Designing a minibinder for a DprA winged helix domain

The target, a DprA winged helix domain-containing protein from Desulfovibrionaceae: MTSDMYDADESVAAIKPDGSLTQTAKDILRICEPPATEEDIARGLVRHFSQVQPMVRDMLHLGLLEDVHGRLGLTVLAREKLSA

The starting binder, 83 residues long: SLKKFGELPPDDDGLYYWAYAVLESFSREHKREVKRRIKEELGVPIKIYRFRRKGRLYVVFFVEKEYDPKRVFKAIRRILEEL

This is the structural model for those sequences.
């Protein structure tokens, strides 16, 4: 089953208008090396999960994160964006 | 019914102020109605994201930083209490 709840018009958080990653998105990617859970992300950022969930969903939709055996890991695109 | 409502700290380099609610239900029709009423009353576009975690329904609200979040989130809370 897909998460059809995601609405691209409701994307809010990972990409700035100039196409670069927000600092929070970069921090999430760094926490996900090695692959990590959403709880790990909330703990590492010291943020409420209501802030983490929308970021993760955006980043999954944008192809920056992917499922790695039930955890969140970086895609090739994410590694490229972090190196830019 | 509305169980919780709270503002969340924004990212310094992000575009939005954030708030969240915990609700028993929040349909796509409710989402459209909240967006419509806030646009009508305040002229402010908002974004709304909902998800479930551990059996609870969370709804997150986003207001672009060019707008006054206190007025907007107060109005959203009032509308949610009426739903």
């Amino acid at each position: 089953m897909t998460s059809d709840m995601y609405d691209a018009d409701e994307s809010v958080a990972a990409i700035k208008p100039d196409g670069s990653l927000t600092q929070t998105a970069k921090d999430i990617l760094r926490i996900c090396e090695p692959p990590a859970t959403e709880e790990d992300i909330a703990r590492g950022l010291v943020r409420h999960f209501s802030q983490v969930q929308p970021m993760v969903r955006d980043m999954l939709h944008l192809g920056l994160l992917e499922d790695v055996h039930g955890r969140l890991g970086l895609t090739v695109l994410a590694r490229e964006k972090l190196s830019a | 019914s509305l169980k919780k409502f709270g503002e969340l700290p924004p990212d310094d380099d992000g575009l939005y102020y954030w708030a969240y609610a915990v609700l028993e239900s929040f349909s796509r029709e409710h989402k459209r109605e909240v967006k419509r009423r806030i646009k009508e009353e305040l002229g402010v576009p908002i974004k709304i994201y909902r998800f479930r975690r551990k059996g609870r329904l969370y709804v997150v609200f986003f207001v672009e930083k060019e707008y006054d979040p206190k007025r907007v989130f107060k109005a959203i809370r009032r509308i949610l209490e009426e739903l």

The site combines the target's helical F49, S50, Q51, Q53, P54 and M55 with an acidic loop running from M5 toward P17. Target T22, Q23, T24, E39, R47 and H48 complete it. Every structure, gain and loss described here is computed rather than measured. Each trial makes substitutions in the reference, the best binder so far, and is compared with it.

1. What does D11→A + K31→Q + R53→Q + V60→E do? Binder D11, K31 and R53 form salt bridges with target R47, D7 and E39 respectively, and V60 rests on target S50 and P54. Predicted binding is greatly reduced, and no reliable complex emerges. Removing three charge pairs while putting an acid in a packing position is probably too much, though their shares cannot be separated.

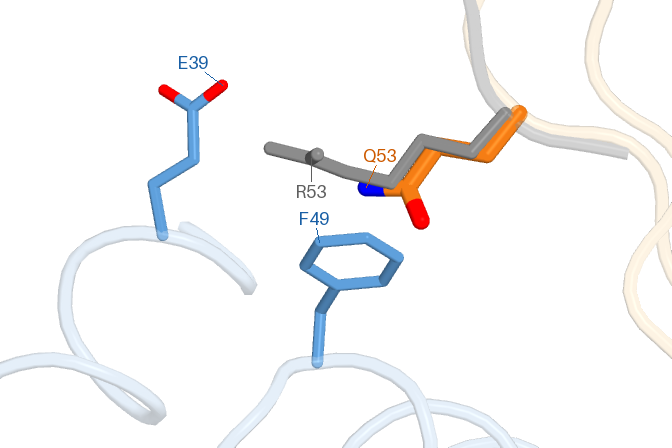
R53→Q near target E39 and F49, overlaid on the reference pose, with the old side chain gray, the new one orange and target residues blue. Throughout, dashed lines are the polar contacts of just the one model drawn; the description keeps to bonds found in a majority of the models.

2. How does R28→Y + R53→I fare? Binder R28, in the first helix, has no steady target contact, while R53, on strand 3, pairs with target E39 and lies against F49. Predicted affinity is much lower, and the binder's placement becomes uncertain. Isoleucine cannot pair with glutamate, a plausible cause, although Y28 may contribute.

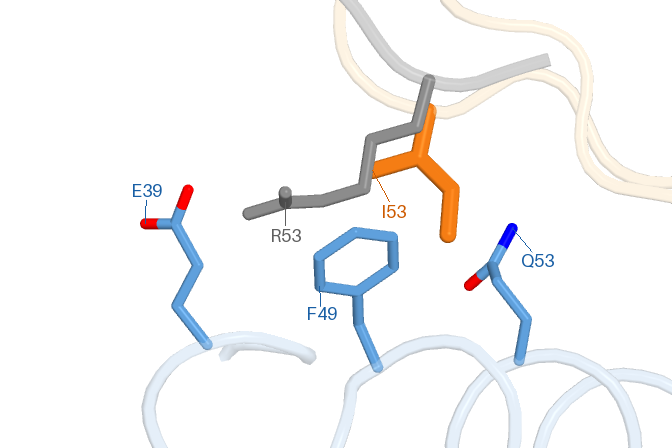
R53→I overlaid on the reference pose, with target E39, F49 and Q53.

3. What about P10→E + Y58→F? The binder's loop residue P10 makes no lasting contact, and Y58 on strand 4 only grazes target S50. The predicted effect is negative. E10 still stays off the target and F58 still grazes S50, so the contacts do not explain the loss.

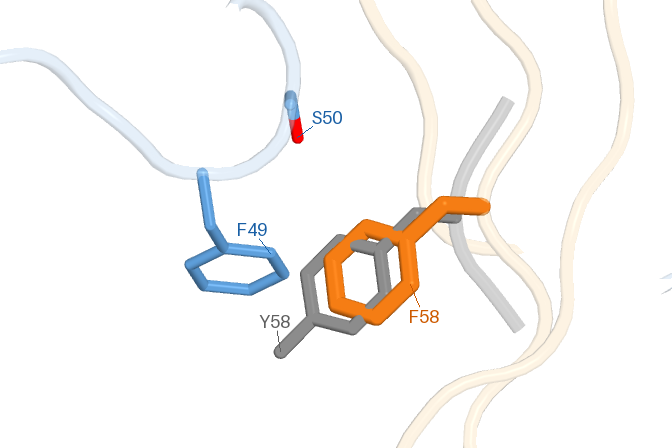
Y58→F beside target F49 and S50.

4. What follows from D11→Q + R53→Y? Binder D11 hydrogen-bonds to target T24 and pairs with R47, while binder R53 meets target E39 and F49. The variant is a far poorer predicted binder, with no dependable pose. Both replacements can form hydrogen bonds but are neutral, suggesting that charge matters at one or both positions.

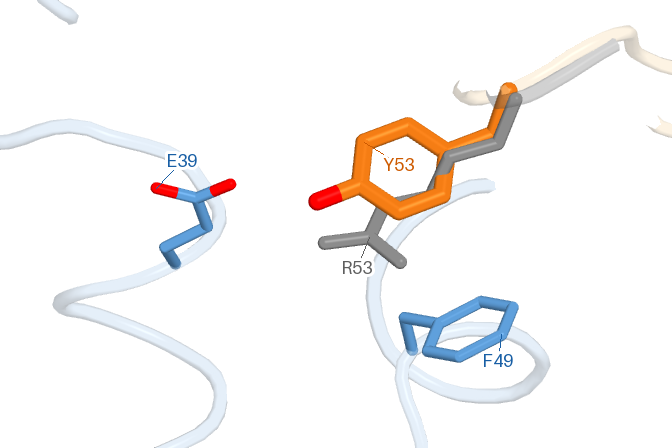
R53→Y overlaid on the reference pose, near target E39 and F49.

5. How does strand 3 respond to Y49→L + F51→Y? Binder Y49 lies against target Q53, P54 and R57, and binder F51 against target F49, S50 and Q53. Predicted binding is reduced. Y51 keeps those neighbors and adds a hydrogen bond to the S50 backbone, but L49 reaches only P54. The lost ring packing may outweigh the new bond.

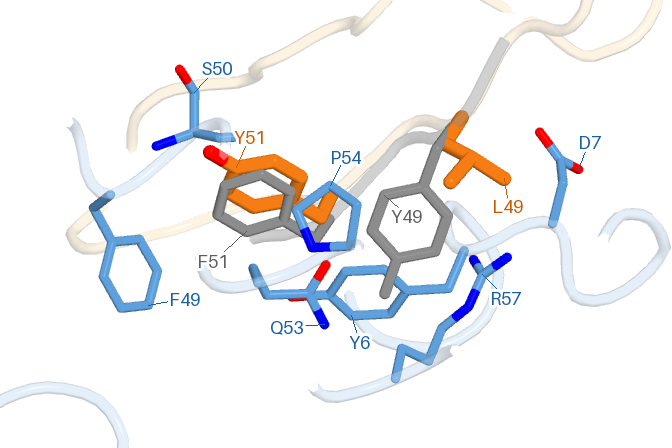
Y49→L + F51→Y among target Y6, F49, S50, Q53, P54 and R57.

6. Where does L8→M + Y16→Q + K35→R + Y49→M lead? Binder L8 touches target H48, S50 and Q51, Y16 touches V12, K35 pairs with E10, and Y49 covers Q53, P54 and R57. Predicted affinity is far lower, and the model finds no convincing arrangement. Trading two rings and a branched side chain for flexible ones may loosen the fit.

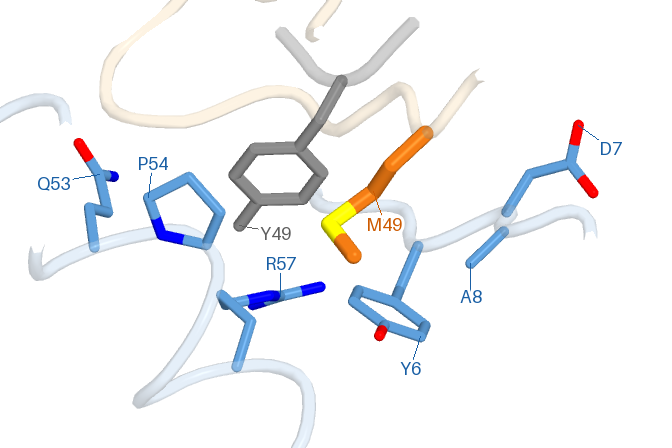
Y49→M with target Y6, Q53, P54 and R57.

7. What comes of P9→S + I46→F + I48→Y + Y49→F? The backbone of binder P9 hydrogen-bonds to target Q51, I46 and I48 have no steady target partners, and Y49 sits on Q53, P54 and R57. The predicted effect is strongly negative, leaving the pose unresolved. A looser loop or crowding by the added rings could be responsible.

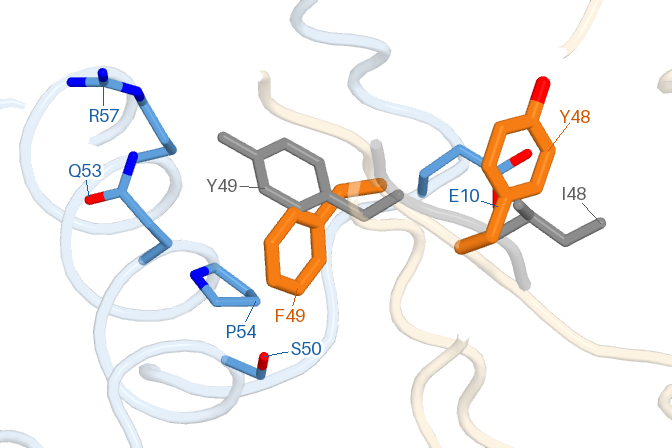
I48→Y + Y49→F overlaid on the reference pose, with target E10, Q53, P54 and R57.

8. What does F62→L do alone? Binder F62, on strand 4, presses against target V12 and P54. Predicted binding is improved, and this variant becomes the reference. L62 only brushes target A13, while binder Y49 leaves target Q53 and R57 and now meets Y6 and S11. The smaller side chain may give the target's loop room to settle differently.

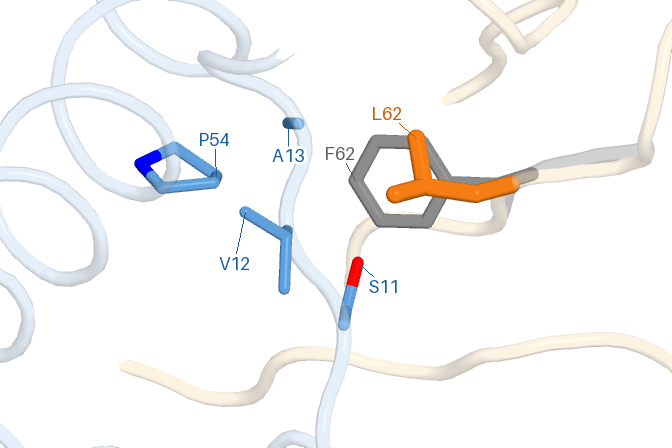
F62→L near target S11, V12, A13 and P54.

9. How does L15→M + Y49→H compare? The binder's loop residue L15 touches target P17, while Y49 lies on Y6 and P54 and hydrogen-bonds to S11. Predicted affinity is higher, and both substitutions are carried forward. M15 spreads across target V12, I15, K16 and P17. H49 hydrogen-bonds to target Y6, S11 and the D9 backbone, and binder I48 gains backbone bonds with D9. A compact polar ring and a longer nonpolar side chain seem to suit this loop, though neither is tested alone.

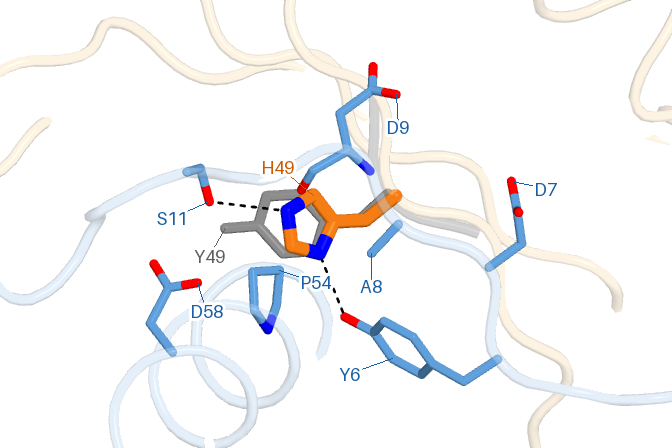
Y49→H with target Y6, A8, D9, S11 and P54.

10. What happens with Y20→T + I48→H + H49→F + R52→H? Binder Y20 rests on target H48 and S50, I48 holds D9 through its backbone, H49 bonds to Y6, D9 and S11, and R52 skims D4. This is a poorer predicted binder. The new histidine at 48 bonds to target D7 and D9, but the phenylalanine at 49 only packs and T20 hardly reaches S50. Binder M15 also loses target V12 and K16, and these losses probably outweigh the gains.

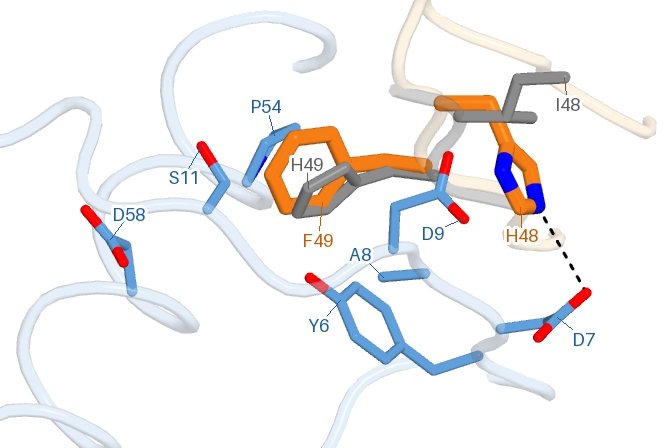
I48→H + H49→F with target Y6, D7, D9, S11 and P54.

11. What is the effect of I48→A + R53→A? Binder I48 makes backbone bonds with target D9, and R53 contacts target E39 and F49. The pair is predicted to destabilize the complex severely. A53 still touches F49 but forms no salt bridge, and A48 loses the D9 bonds. Alanine keeps the same backbone groups, so the isoleucine side chain may have helped position them.

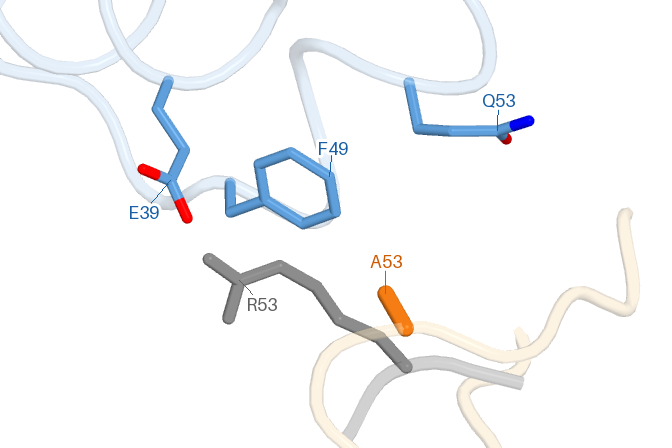
R53→A near target E39, F49 and Q53.

12. How does K47→R + I48→K play out? Binder K47 lies along target D9 and S11 and bonds to the E10 backbone, while I48 bonds to D9. Predicted binding is sharply reduced, with no trustworthy pose. Extra positive charge might be expected to suit an acidic loop, but these side chains may fit its shape poorly.

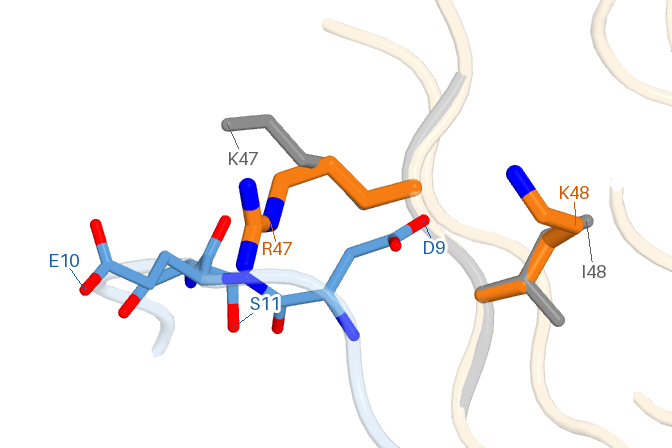
K47→R + I48→K overlaid on the reference pose, with target D9, E10 and S11.

13. And I48→K by itself, at the residue whose backbone holds target D9? Predicted affinity is lower, though less so than in trial 12, which suggests K47→R adds harm. K48 gains a salt bridge with D9 but loses the backbone bonds, and binder D11 loses its pairing with target R47. In this setting, the new charge pair apparently does not repay what it displaces.

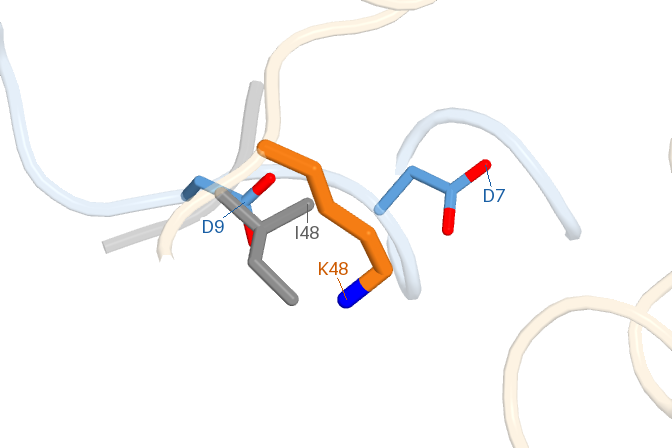
I48→K beside target D7 and D9.

14. What does V60→L change? Binder V60 sits on strand 4 against target S50 and P54. The predicted effect is strongly negative. L60 touches the same residues, but binder Y20 loses its contact with S50. The extra carbon probably crowds a snug spot against the target's helix.

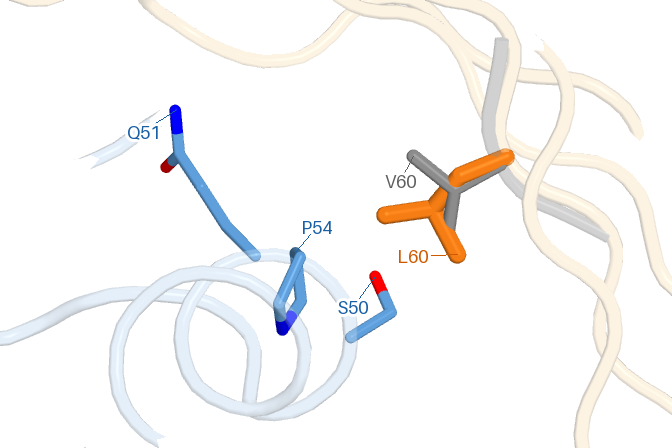
V60→L with target S50, Q51 and P54.

15. What results from K31→P + I48→K + R50→L + F51→Y? Binder K31 pairs with target D7 and D9, the backbones of I48 and R50 bond to D9 and D7 respectively, and F51 touches Y6, F49, S50 and Q53. The set is predicted to stabilize the complex, and all four enter the reference. P31 makes no steady contact, but K48 pairs with both aspartates while keeping the backbone bonds it lost in trial 13. L50 retains the bond to D7, Y51 bonds to target S50, and binder R32 gains a salt bridge to D7. K48 may take over the role of K31, though no single substitution can be credited.

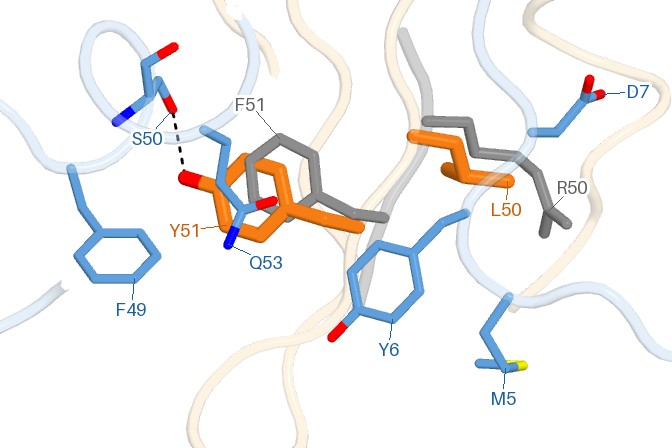
R50→L + F51→Y with target Y6, D7, F49, S50 and Q53.

16. What if H49→Y + L50→R restores two starting residues? Binder H49 touches target A8 and P54 and bonds to S11, while L50 holds D7. Predicted binding is greatly reduced, and no clear pose remains. Both residues are tolerated in earlier references, so their fit likely depends on neighbors that have since changed.

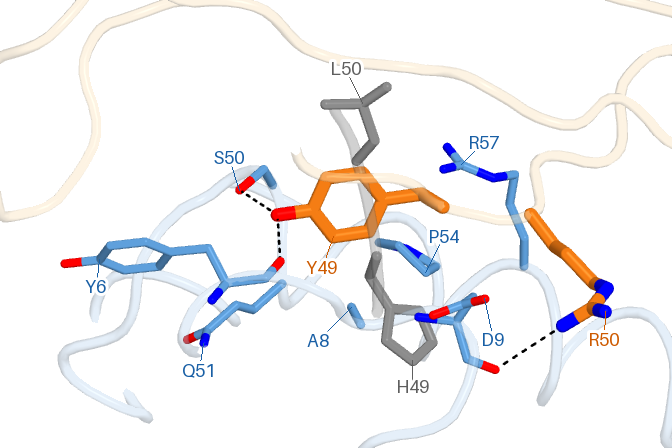
H49→Y + L50→R with target Y6, A8, D9, S50 and P54.

17. How does L8→S + M15→Y + K47→A + L50→Y perform? Binder L8 touches target H48, S50 and Q51, M15 touches V12, K16 and P17, K47 follows D9 to S11, and L50 meets D7. It is a much poorer predicted binder and cannot be placed reliably. Shortening two contact residues while enlarging two others plausibly spoils the match in shape.

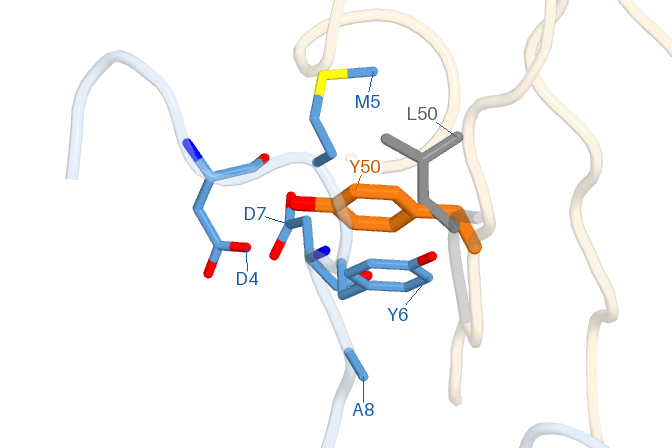
L50→Y overlaid on the reference pose, with target D4, M5, Y6, D7 and A8.

18. What does L50→F do, where the leucine lies against target D7 and bonds to it backbone to backbone? Predicted affinity is much lower. F50 keeps both interactions, although binder R28 loses touch with D7. The contacts hardly explain so large a drop, but a rigid ring may be awkward here, as trial 17 also hints.

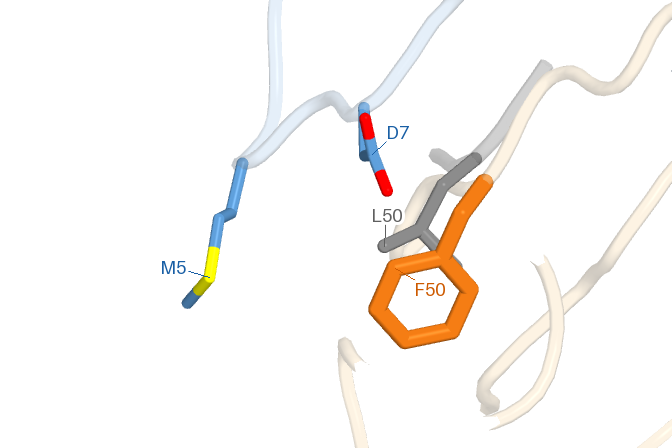
L50→F near target M5 and D7.

19. What is the result of W18→F + K47→Q + Y51→F + L62→V? Binder W18, on strand 2, spans target A13, Q51, P54 and M55. K47 follows target D9 to S11, Y51 bonds to S50, and L62 grazes S11. The set is predicted to destabilize the complex markedly. The binder shifts, F18 and V62 have no steady contacts, Q47 scarcely reaches the loop, and F51 lacks the hydrogen bond. Binder D11 also releases target T24 and R47. Losing the broad tryptophan ring is a likely contributor.

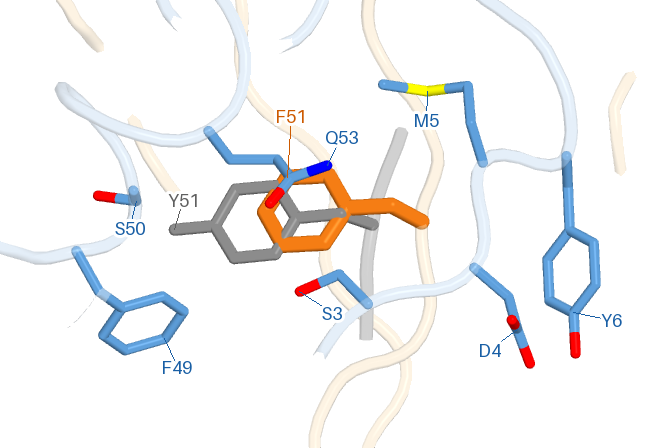
Y51→F with target M5, Y6, F49, S50 and Q53.

The best design is the reference from trial 15, a far better predicted binder than the start, with a confidently modelled interface. It carries L15→M + K31→P + I48→K + Y49→H + R50→L + F51→Y + F62→L.

Its sequence: SLKKFGELPPDDDGMYYWAYAVLESFSREHPREVKRRIKEELGVPIKKHLYRRKGRLYVVFLVEKEYDPKRVFKAIRRILEEL

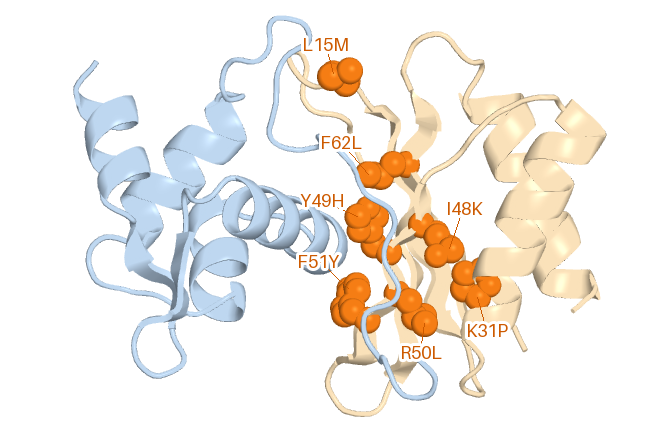
The final complex, with the target pale blue, the binder pale orange and side chains that differ from the start as orange spheres.

Against the target's helical patch, the predictions favor leucine at binder position 8, tryptophan at 18, aromatic rings at 20 and 51, and a compact valine at 60. They favor keeping binder D11 opposite target R47 and binder R53 opposite target E39. Every variant replacing either has much lower predicted affinity, though always alongside other substitutions.

Along the target's acidic loop, the predictions favor backbone bonds from binder positions 48 and 50, lysine at 47, a small polar ring at 49, and methionine at 15 near target V12 and P17. Lysine at 48 is favored only in combination, where those backbone bonds survive. The clearest things to avoid, each shown by a single substitution, are phenylalanine at 50 or 62, leucine at 60, and a salt bridge gained at the expense of the backbone pairing.